# Designing a minibinder against an ANTAR domain-containing protein

The target was an ANTAR domain-containing protein from Myxococcia.

Target sequence (possibly a single domain): MTPSDPEKTYDRELGVVEALTAVAQQCPHAGIRSHAETALARLAEGGPEVLPQQAFLVLSTIAGWRGERAQQVKRSLRAFLDKHGGAART

Starting binder: SPELLQFAIRIEDENGNVTYKGVMRLSDGKYYLSKGEKDDDDWDIGVKIAKNEKELEEFFKSMEKMIEKMSPEEREKNLKKLKEFKEKIKQ

Backbone model:
């Protein structure tokens, strides 16, 4: 059985909304998927200023999600937090 | 199923170190206590489920300590949000 499509790669850094969407669609834990769906809904209601908080909360819950997609999502959420949710290093 | 509730706060100290804390009630009815700390280039982020009401109360107190370090405007805003969270979990 071929493990994956040879053109599929998980090296690309996702945008934060794309990463949250991946959690909502692909995380194996239903409660975490529902939480990610709520995060996306709060973005629609509150605008982009809520994104660092939502990214942090979702990232904190997905430590147990494993695999190449999970690692891509985790790297992408950490990268977002480095740029927008944490202090600039100065 | 229970309403999903969340509240999170963030502070940054004078050295650029960031601390996040968050509390969530997820659809399983459990309380998830999230912490994140960043220094230099590394995040240390995790979550635990509150074992009992006492642990949840201790976490609220730790969030209040962070809130007290905020500017007066942010302090008032976040204390109000924390109070609202506490009121909703009593329903």
């Amino acid at each position: 059985m071929t493990p994956s499509d040879p053109e599929k790669t998980y090296d690309r850094e996702l945008g934060v909304v794309e990463a949250l969407t991946a959690v909502a669609q692909q995380c194996p834990h239903a409660g975490i998927r529902s939480h990610a769906e709520t995060a996306l809904a709060r973005l629609a209601e509150g605008g982009p200023e809520v994104l660092p908080q939502q990214a942090f909360l979702v990232l904190s819950t997905i430590a147990g999600w494993r695999g190449e997609r999970a690692q891509q999502v985790k790297r992408s959420l950490r990268a977002f937090l480095d740029k927008h949710g944490g202090a600039a290093r100065t | 199923s229970p309403e999903l509730l969340q509240f999170a706060i963030r502070i940054e100290d004078e050295n650029g170190n960031v601390t996040y804390k968050g509390v969530m009630r997820l659809s399983d009815g459990k309380y998830y206590l999230s912490k994140g700390e960043k220094d230099d280039d590394d995040w240390d982020i995790g979550v635990k489920i509150a074992k009992n009401e006492k642990e949840l109360e201790e976490f609220f107190k730790s969030m209040e300590k962070m809130i007290e370090k905020m500017s007066p405007e942010e302090r008032e805003k976040n204390l109000k949000k924390l109070k609202e969270f506490k009121e909703k979990i009593k329903q």

All structures, and all verdicts on whether binding rose, fell or held, were computed rather than measured.

Trial 1. With K to R at position 21, the binder was predicted to bind about as strongly. Either side chain on its second strand only grazed target F56, and the charge was preserved. The starting design remained the parent, the best design so far and the basis for the next trial.

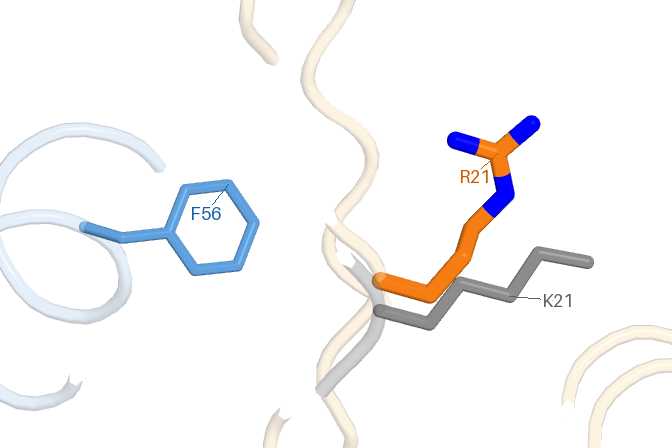
K to R at position 21 near target F56, with the old side chain gray, the new one orange and the target residue blue. The close-ups each come from a single predicted structure, whose polar contacts are dashed; only those that persist from model to model count as bonds in the text.

Trial 2. With L to E at position 4 and M to K at position 24, predicted affinity came out far behind the parent's. Binder L4 had skimmed the target, while M24 had rested against target H35, L57 and T61. The variant could not be placed reliably. Burying a charge near target L57 may have been costly, but neither replacement was tested alone.

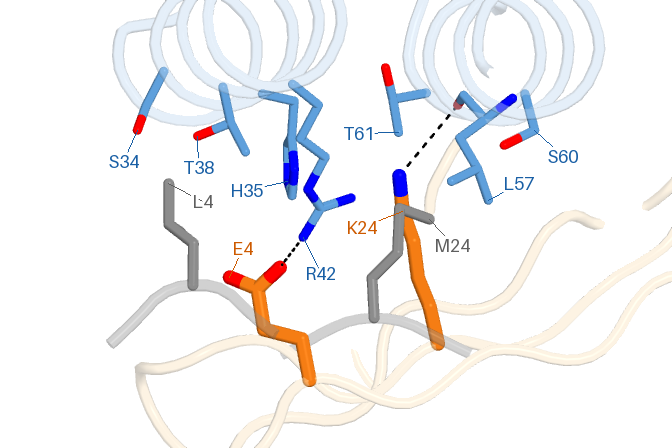
M to K at position 24 and L to E at position 4, with target H35, R42, L57 and T61.

Trial 3. Together, L to P at position 4, Q to N at position 6 and M to I at position 24 reinforced the modelled interaction. The shorter binder N6 kept the hydrogen bonds to target H35, R42 and Q54 and added a backbone hydrogen bond to R42. Binder I24 still covered target H35 and L57, though not T61, and P4 stayed peripheral. Elsewhere, binder V18 and Y20 gained contact with target G85 and P52 respectively, while binder A8 lost its backbone hydrogen bond to target Q53. No single replacement could be credited, and all three entered the new parent.

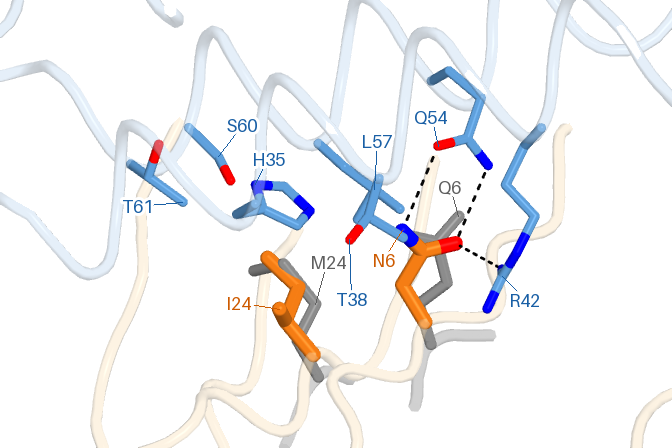
Q to N at position 6 and M to I at position 24, with target H35, R42, Q54 and L57.

Trial 4. Under L to F at position 26 and I to T at position 45, computed affinity moved sharply downward. Binder L26 had leaned on target H35, and binder I45 on target F56, L59 and S60. No dependable complex emerged. The smaller, polar threonine may have suited that largely hydrophobic patch poorly, or the phenylalanine may have been too bulky.

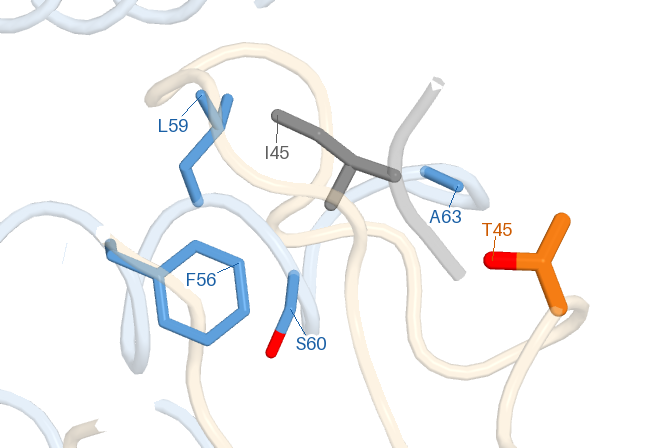
I to T at position 45, overlaid on the parent's pose, with target F56, L59 and S60.

Trial 5. The variant with R to K at position 10 and L to Y at position 26 was predicted to bind much less strongly. Binder R10 had hydrogen-bonded to the backbone of target G85, which the shorter lysine might not reach. A ring at position 26 might also have crowded target H35. Without a trustworthy structure, both explanations remained open.

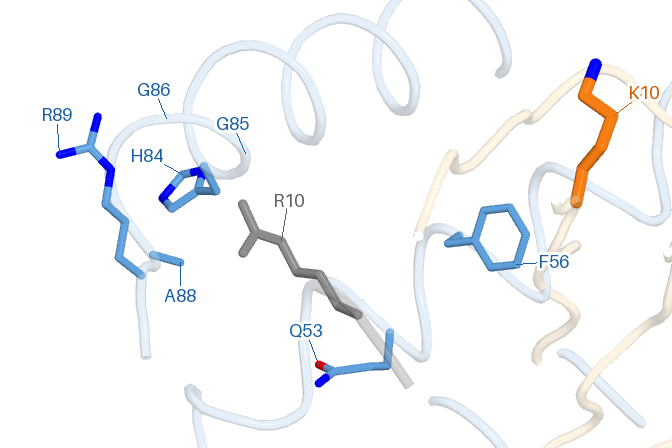
R to K at position 10, overlaid on the parent's pose, with target H84, G85 and G86.

Trial 6. With G to S at position 22 and I to M at position 24, expected affinity fell well behind the parent's. The binder's placement became uncertain. Methionine had been accommodated in the starting design, so suspicion fell, without proof, on the serine. Binder G22 had lain just beside target F56 and L57, where there may have been no room for a side chain.

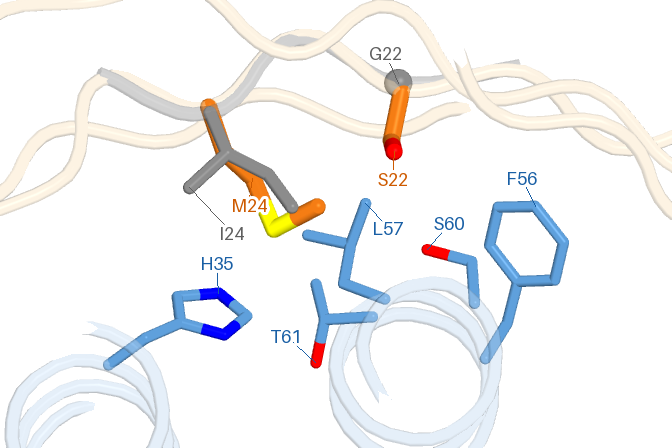
I to M at position 24 and G to S at position 22, overlaid on the parent's pose, with target H35, F56 and L57.

Trial 7. Combining N to E at position 6, R to E at position 10 and G to V at position 36 severely undermined the predicted interaction. No convincing arrangement was found. A charged glutamate side chain cannot donate hydrogen bonds, so it could have disrupted binder N6's network or binder R10's link to target G85. Valine also added bulk near target F56.

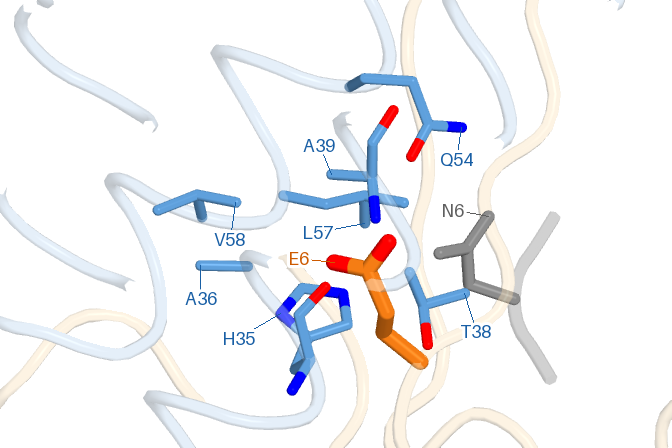
N to E at position 6, overlaid on the parent's pose, with target H35, Q54 and L57.

Trial 8. Under S to V at position 34, modelled affinity dropped steeply. Binder S34 had sat against target F56 and hydrogen-bonded to target S60, whereas the variant had no reliable placement. Because this replacement came alone, it suggested that the site needed serine's hydroxyl, its small size, or both.

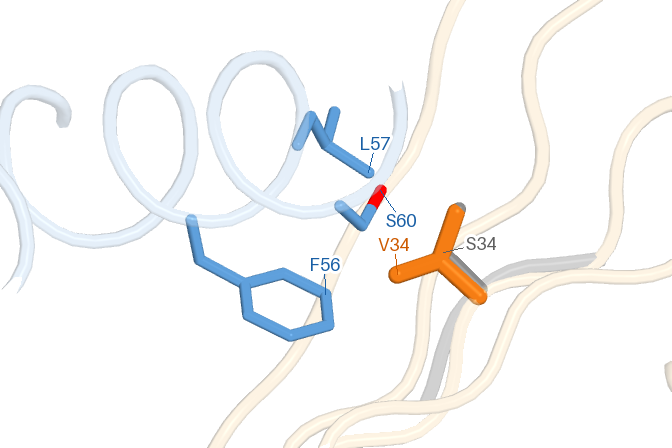
S to V at position 34, overlaid on the parent's pose, with target F56, L57 and S60.

Trial 9. With S to P at position 27, the binder was predicted to bind more strongly. The loop serine had made no lasting contact, but proline settled against target G31, and binder K77 gained a salt bridge to target E49. Proline restricts the backbone, so it may have steadied the loop as well as adding nonpolar surface. This variant became the parent.

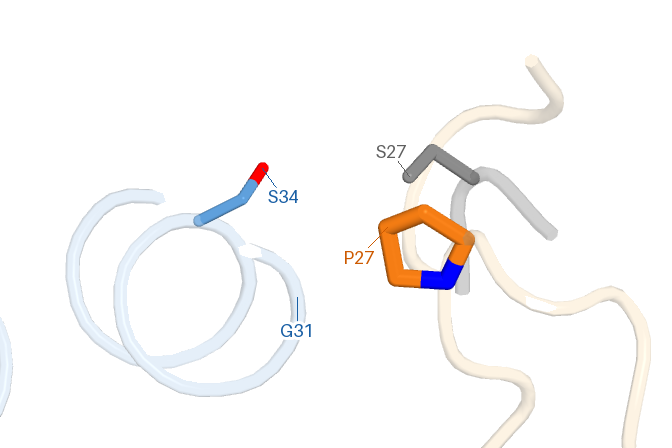
S to P at position 27, with target G31 and S34.

Trial 10. With F to V at position 7, R to Y at position 10 and K to F at position 38, computed affinity trailed the parent's badly. Binder F7 had brushed target L57, while binder R10 and K38 had met target G85 and D82 respectively. The new contacts could not be established. Removing two positive side chains may have hurt, as may shrinking a residue that perhaps supported the fold.

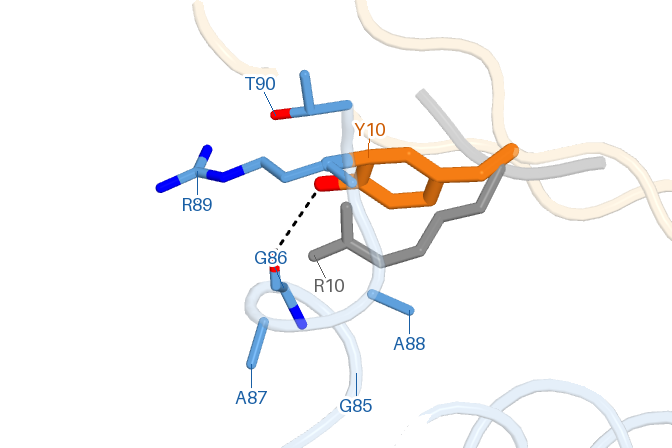
R to Y at position 10, with target G85, G86 and A87.

Trial 11. Changing P to N at position 4 and P to I at position 27 greatly weakened the modelled interaction. In this parent, binder P4 lay against target S34 and H35, and binder P27 against target G31. The variant gave no credible complex, possibly because its loops lost rigidity along with the proline contacts.

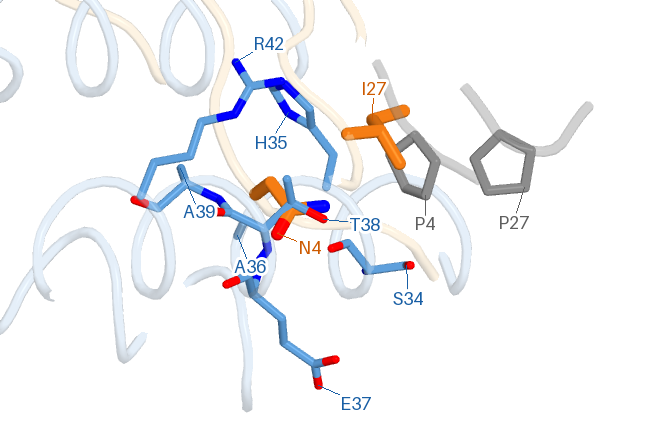
P to N at position 4 and P to I at position 27, overlaid on the parent's pose, with target S34 and H35.

Trial 12. Under A to F at position 8, Y to K at position 20 and S to H at position 34, predicted affinity moved far downward. Binder A8 had nestled against target Q53 and L57, and binder Y20 had covered target P52, Q53 and F56. The resulting structure was uncertain, but enlarging two small residues and removing an aromatic face could each have spoiled the fit.

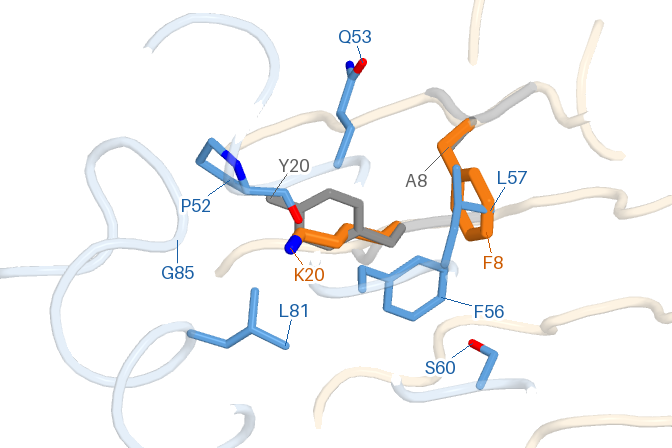
A to F at position 8 and Y to K at position 20, overlaid on the parent's pose, with target P52, Q53, F56 and L57.

Trial 13. The variant with A to G at position 8 and R to H at position 10 was expected to bind far less strongly. Lacking the methyl group, binder G8 scarcely reached target Q53 and L57. Binder H10 met target G86 and A87, hydrogen-bonding to the backbone of A87 instead of G85. The binder shifted, losing its N6 hydrogen bond to target R42, its Y20 contact with target Q53 and its K77 salt bridge. The new contacts apparently did not compensate.

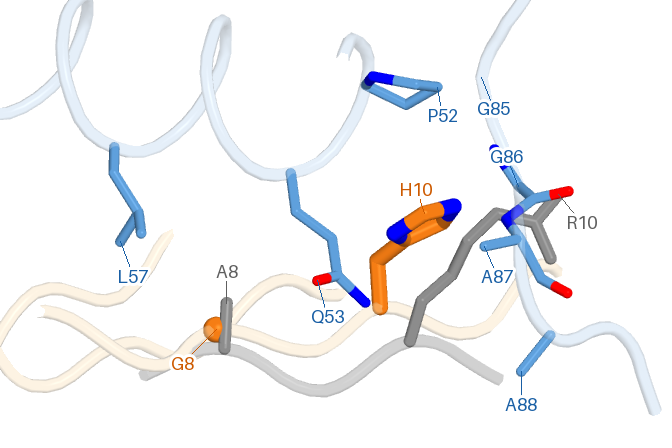
R to H at position 10 and A to G at position 8, with target Q53, L57, G85 and A87.

Trial 14. With I to F at position 11 and K to R at position 21, predicted affinity came out ahead of the parent's. Neither residue at binder position 11 touched the target consistently, and binder R21 only grazed target F56, so the contacts did not explain the gain. The arginine had been neutral in trial 1, hinting at a role for the phenylalanine or the pairing. Both replacements were carried forward.

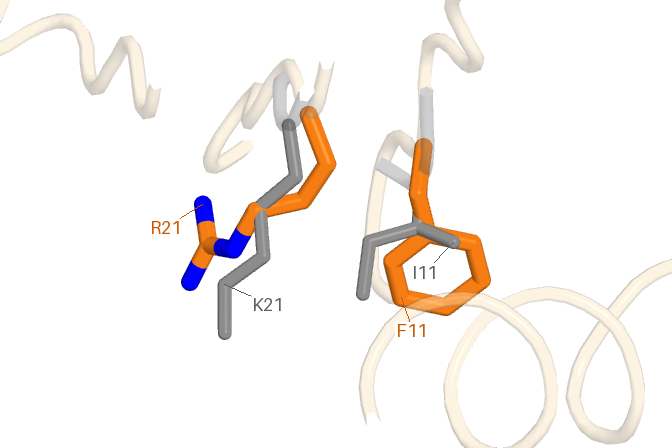
K to R at position 21 and I to F at position 11, with no target residue near enough to draw.

Trial 15. Owing to K to E at position 38, the computed interaction was heavily undermined. Binder K38 had formed a salt bridge with target D82, whereas E38 held no stable contact. The binder shifted and also lost its K77 bridge to target E49. Turning attraction to an aspartate into repulsion was the likely cause.

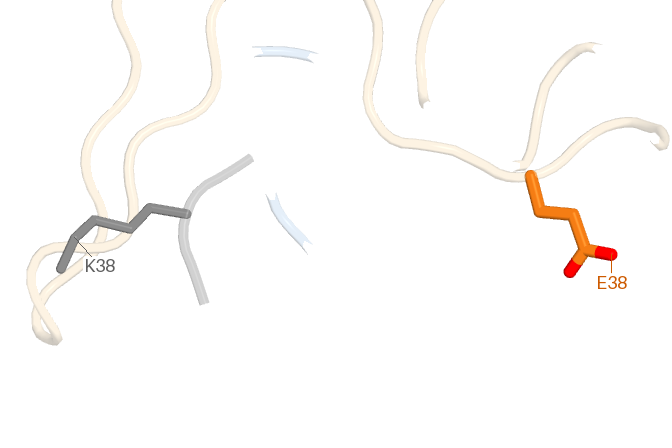
K to E at position 38, with the parent overlaid on the new pose and no target residue near enough to draw.

Trial 16. Under A to G at position 8 and V to E at position 18, expected affinity fell sharply. No reliable structure resulted. As in trial 13, glycine removed a methyl group facing target Q53 and L57 and may have loosened the strand. The charge replacing binder V18, which had lightly touched target G85, could also have contributed.

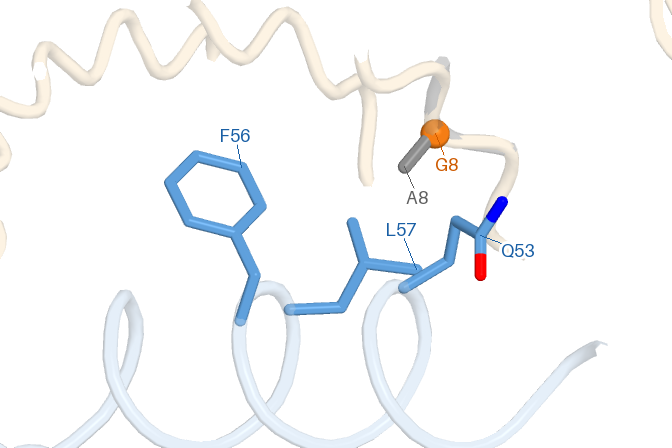
A to G at position 8, overlaid on the parent's pose, with target Q53, F56 and L57.

Trial 17. With L to A at position 26, P to S at position 27 and S to V at position 34, the binder was predicted to bind much more weakly. Its A26 and S27 no longer held target H35 and G31. Binder V34 pressed against target F56 and L57 but lacked the hydrogen bond to target S60. The binder shifted, losing its P4 contacts and its N6 hydrogen bond to target H35. Added hydrophobic contact apparently could not offset these losses.

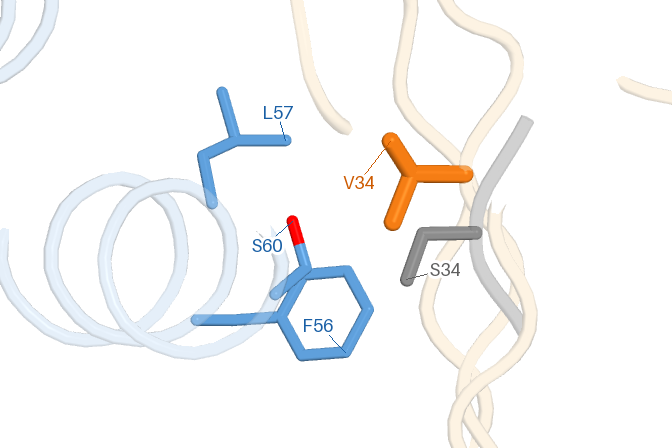
S to V at position 34, with target F56, L57 and S60.

The best design came from trial 14 and carried the replacements from trials 3, 9 and 14. It was predicted to bind far better than the starting design, with a confidently modelled interface.

Final binder: SPEPLNFAIRFEDENGNVTYRGVIRLPDGKYYLSKGEKDDDDWDIGVKIAKNEKELEEFFKSMEKMIEKMSPEEREKNLKKLKEFKEKIKQ

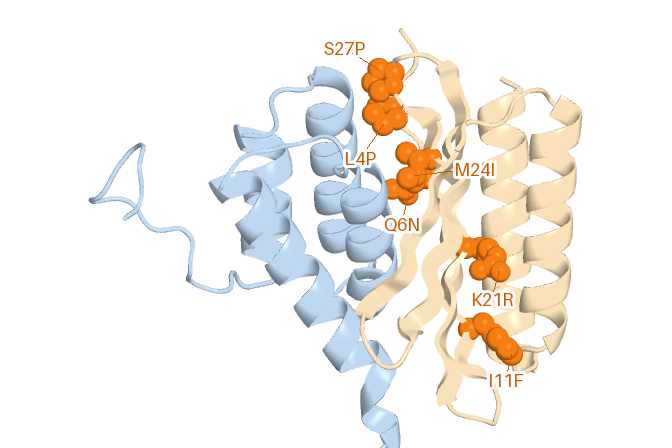
The final complex, with the target pale blue, the binder pale orange and side chains that differ from the start as orange spheres.

The predictions favored a binder whose strands covered the target's hydrophobic surface around F56 and L57, using a small A8, an aromatic Y20 and aliphatic I24 and I45. Binder L26 and loop prolines at positions 4 and 27 extended that cover to target G31, S34 and H35. Polar partners completed the interface: binder N6 for target H35, R42 and Q54, and a small hydroxyl-bearing residue at binder position 34 for target S60. Binder K38, D42 and K77 complemented the charges of target D82, R78 and E49 respectively, while the unvaried binder W43 lay against target L81 and D82.

The clearest things to avoid were valine at binder position 34 and a negative charge at 38. Evidence from combined replacements also argued, less directly, against glycine at 8, serine at 22, lysine at 24, aromatic rings at 26, threonine at 45, and giving up binder R10 or the loop prolines.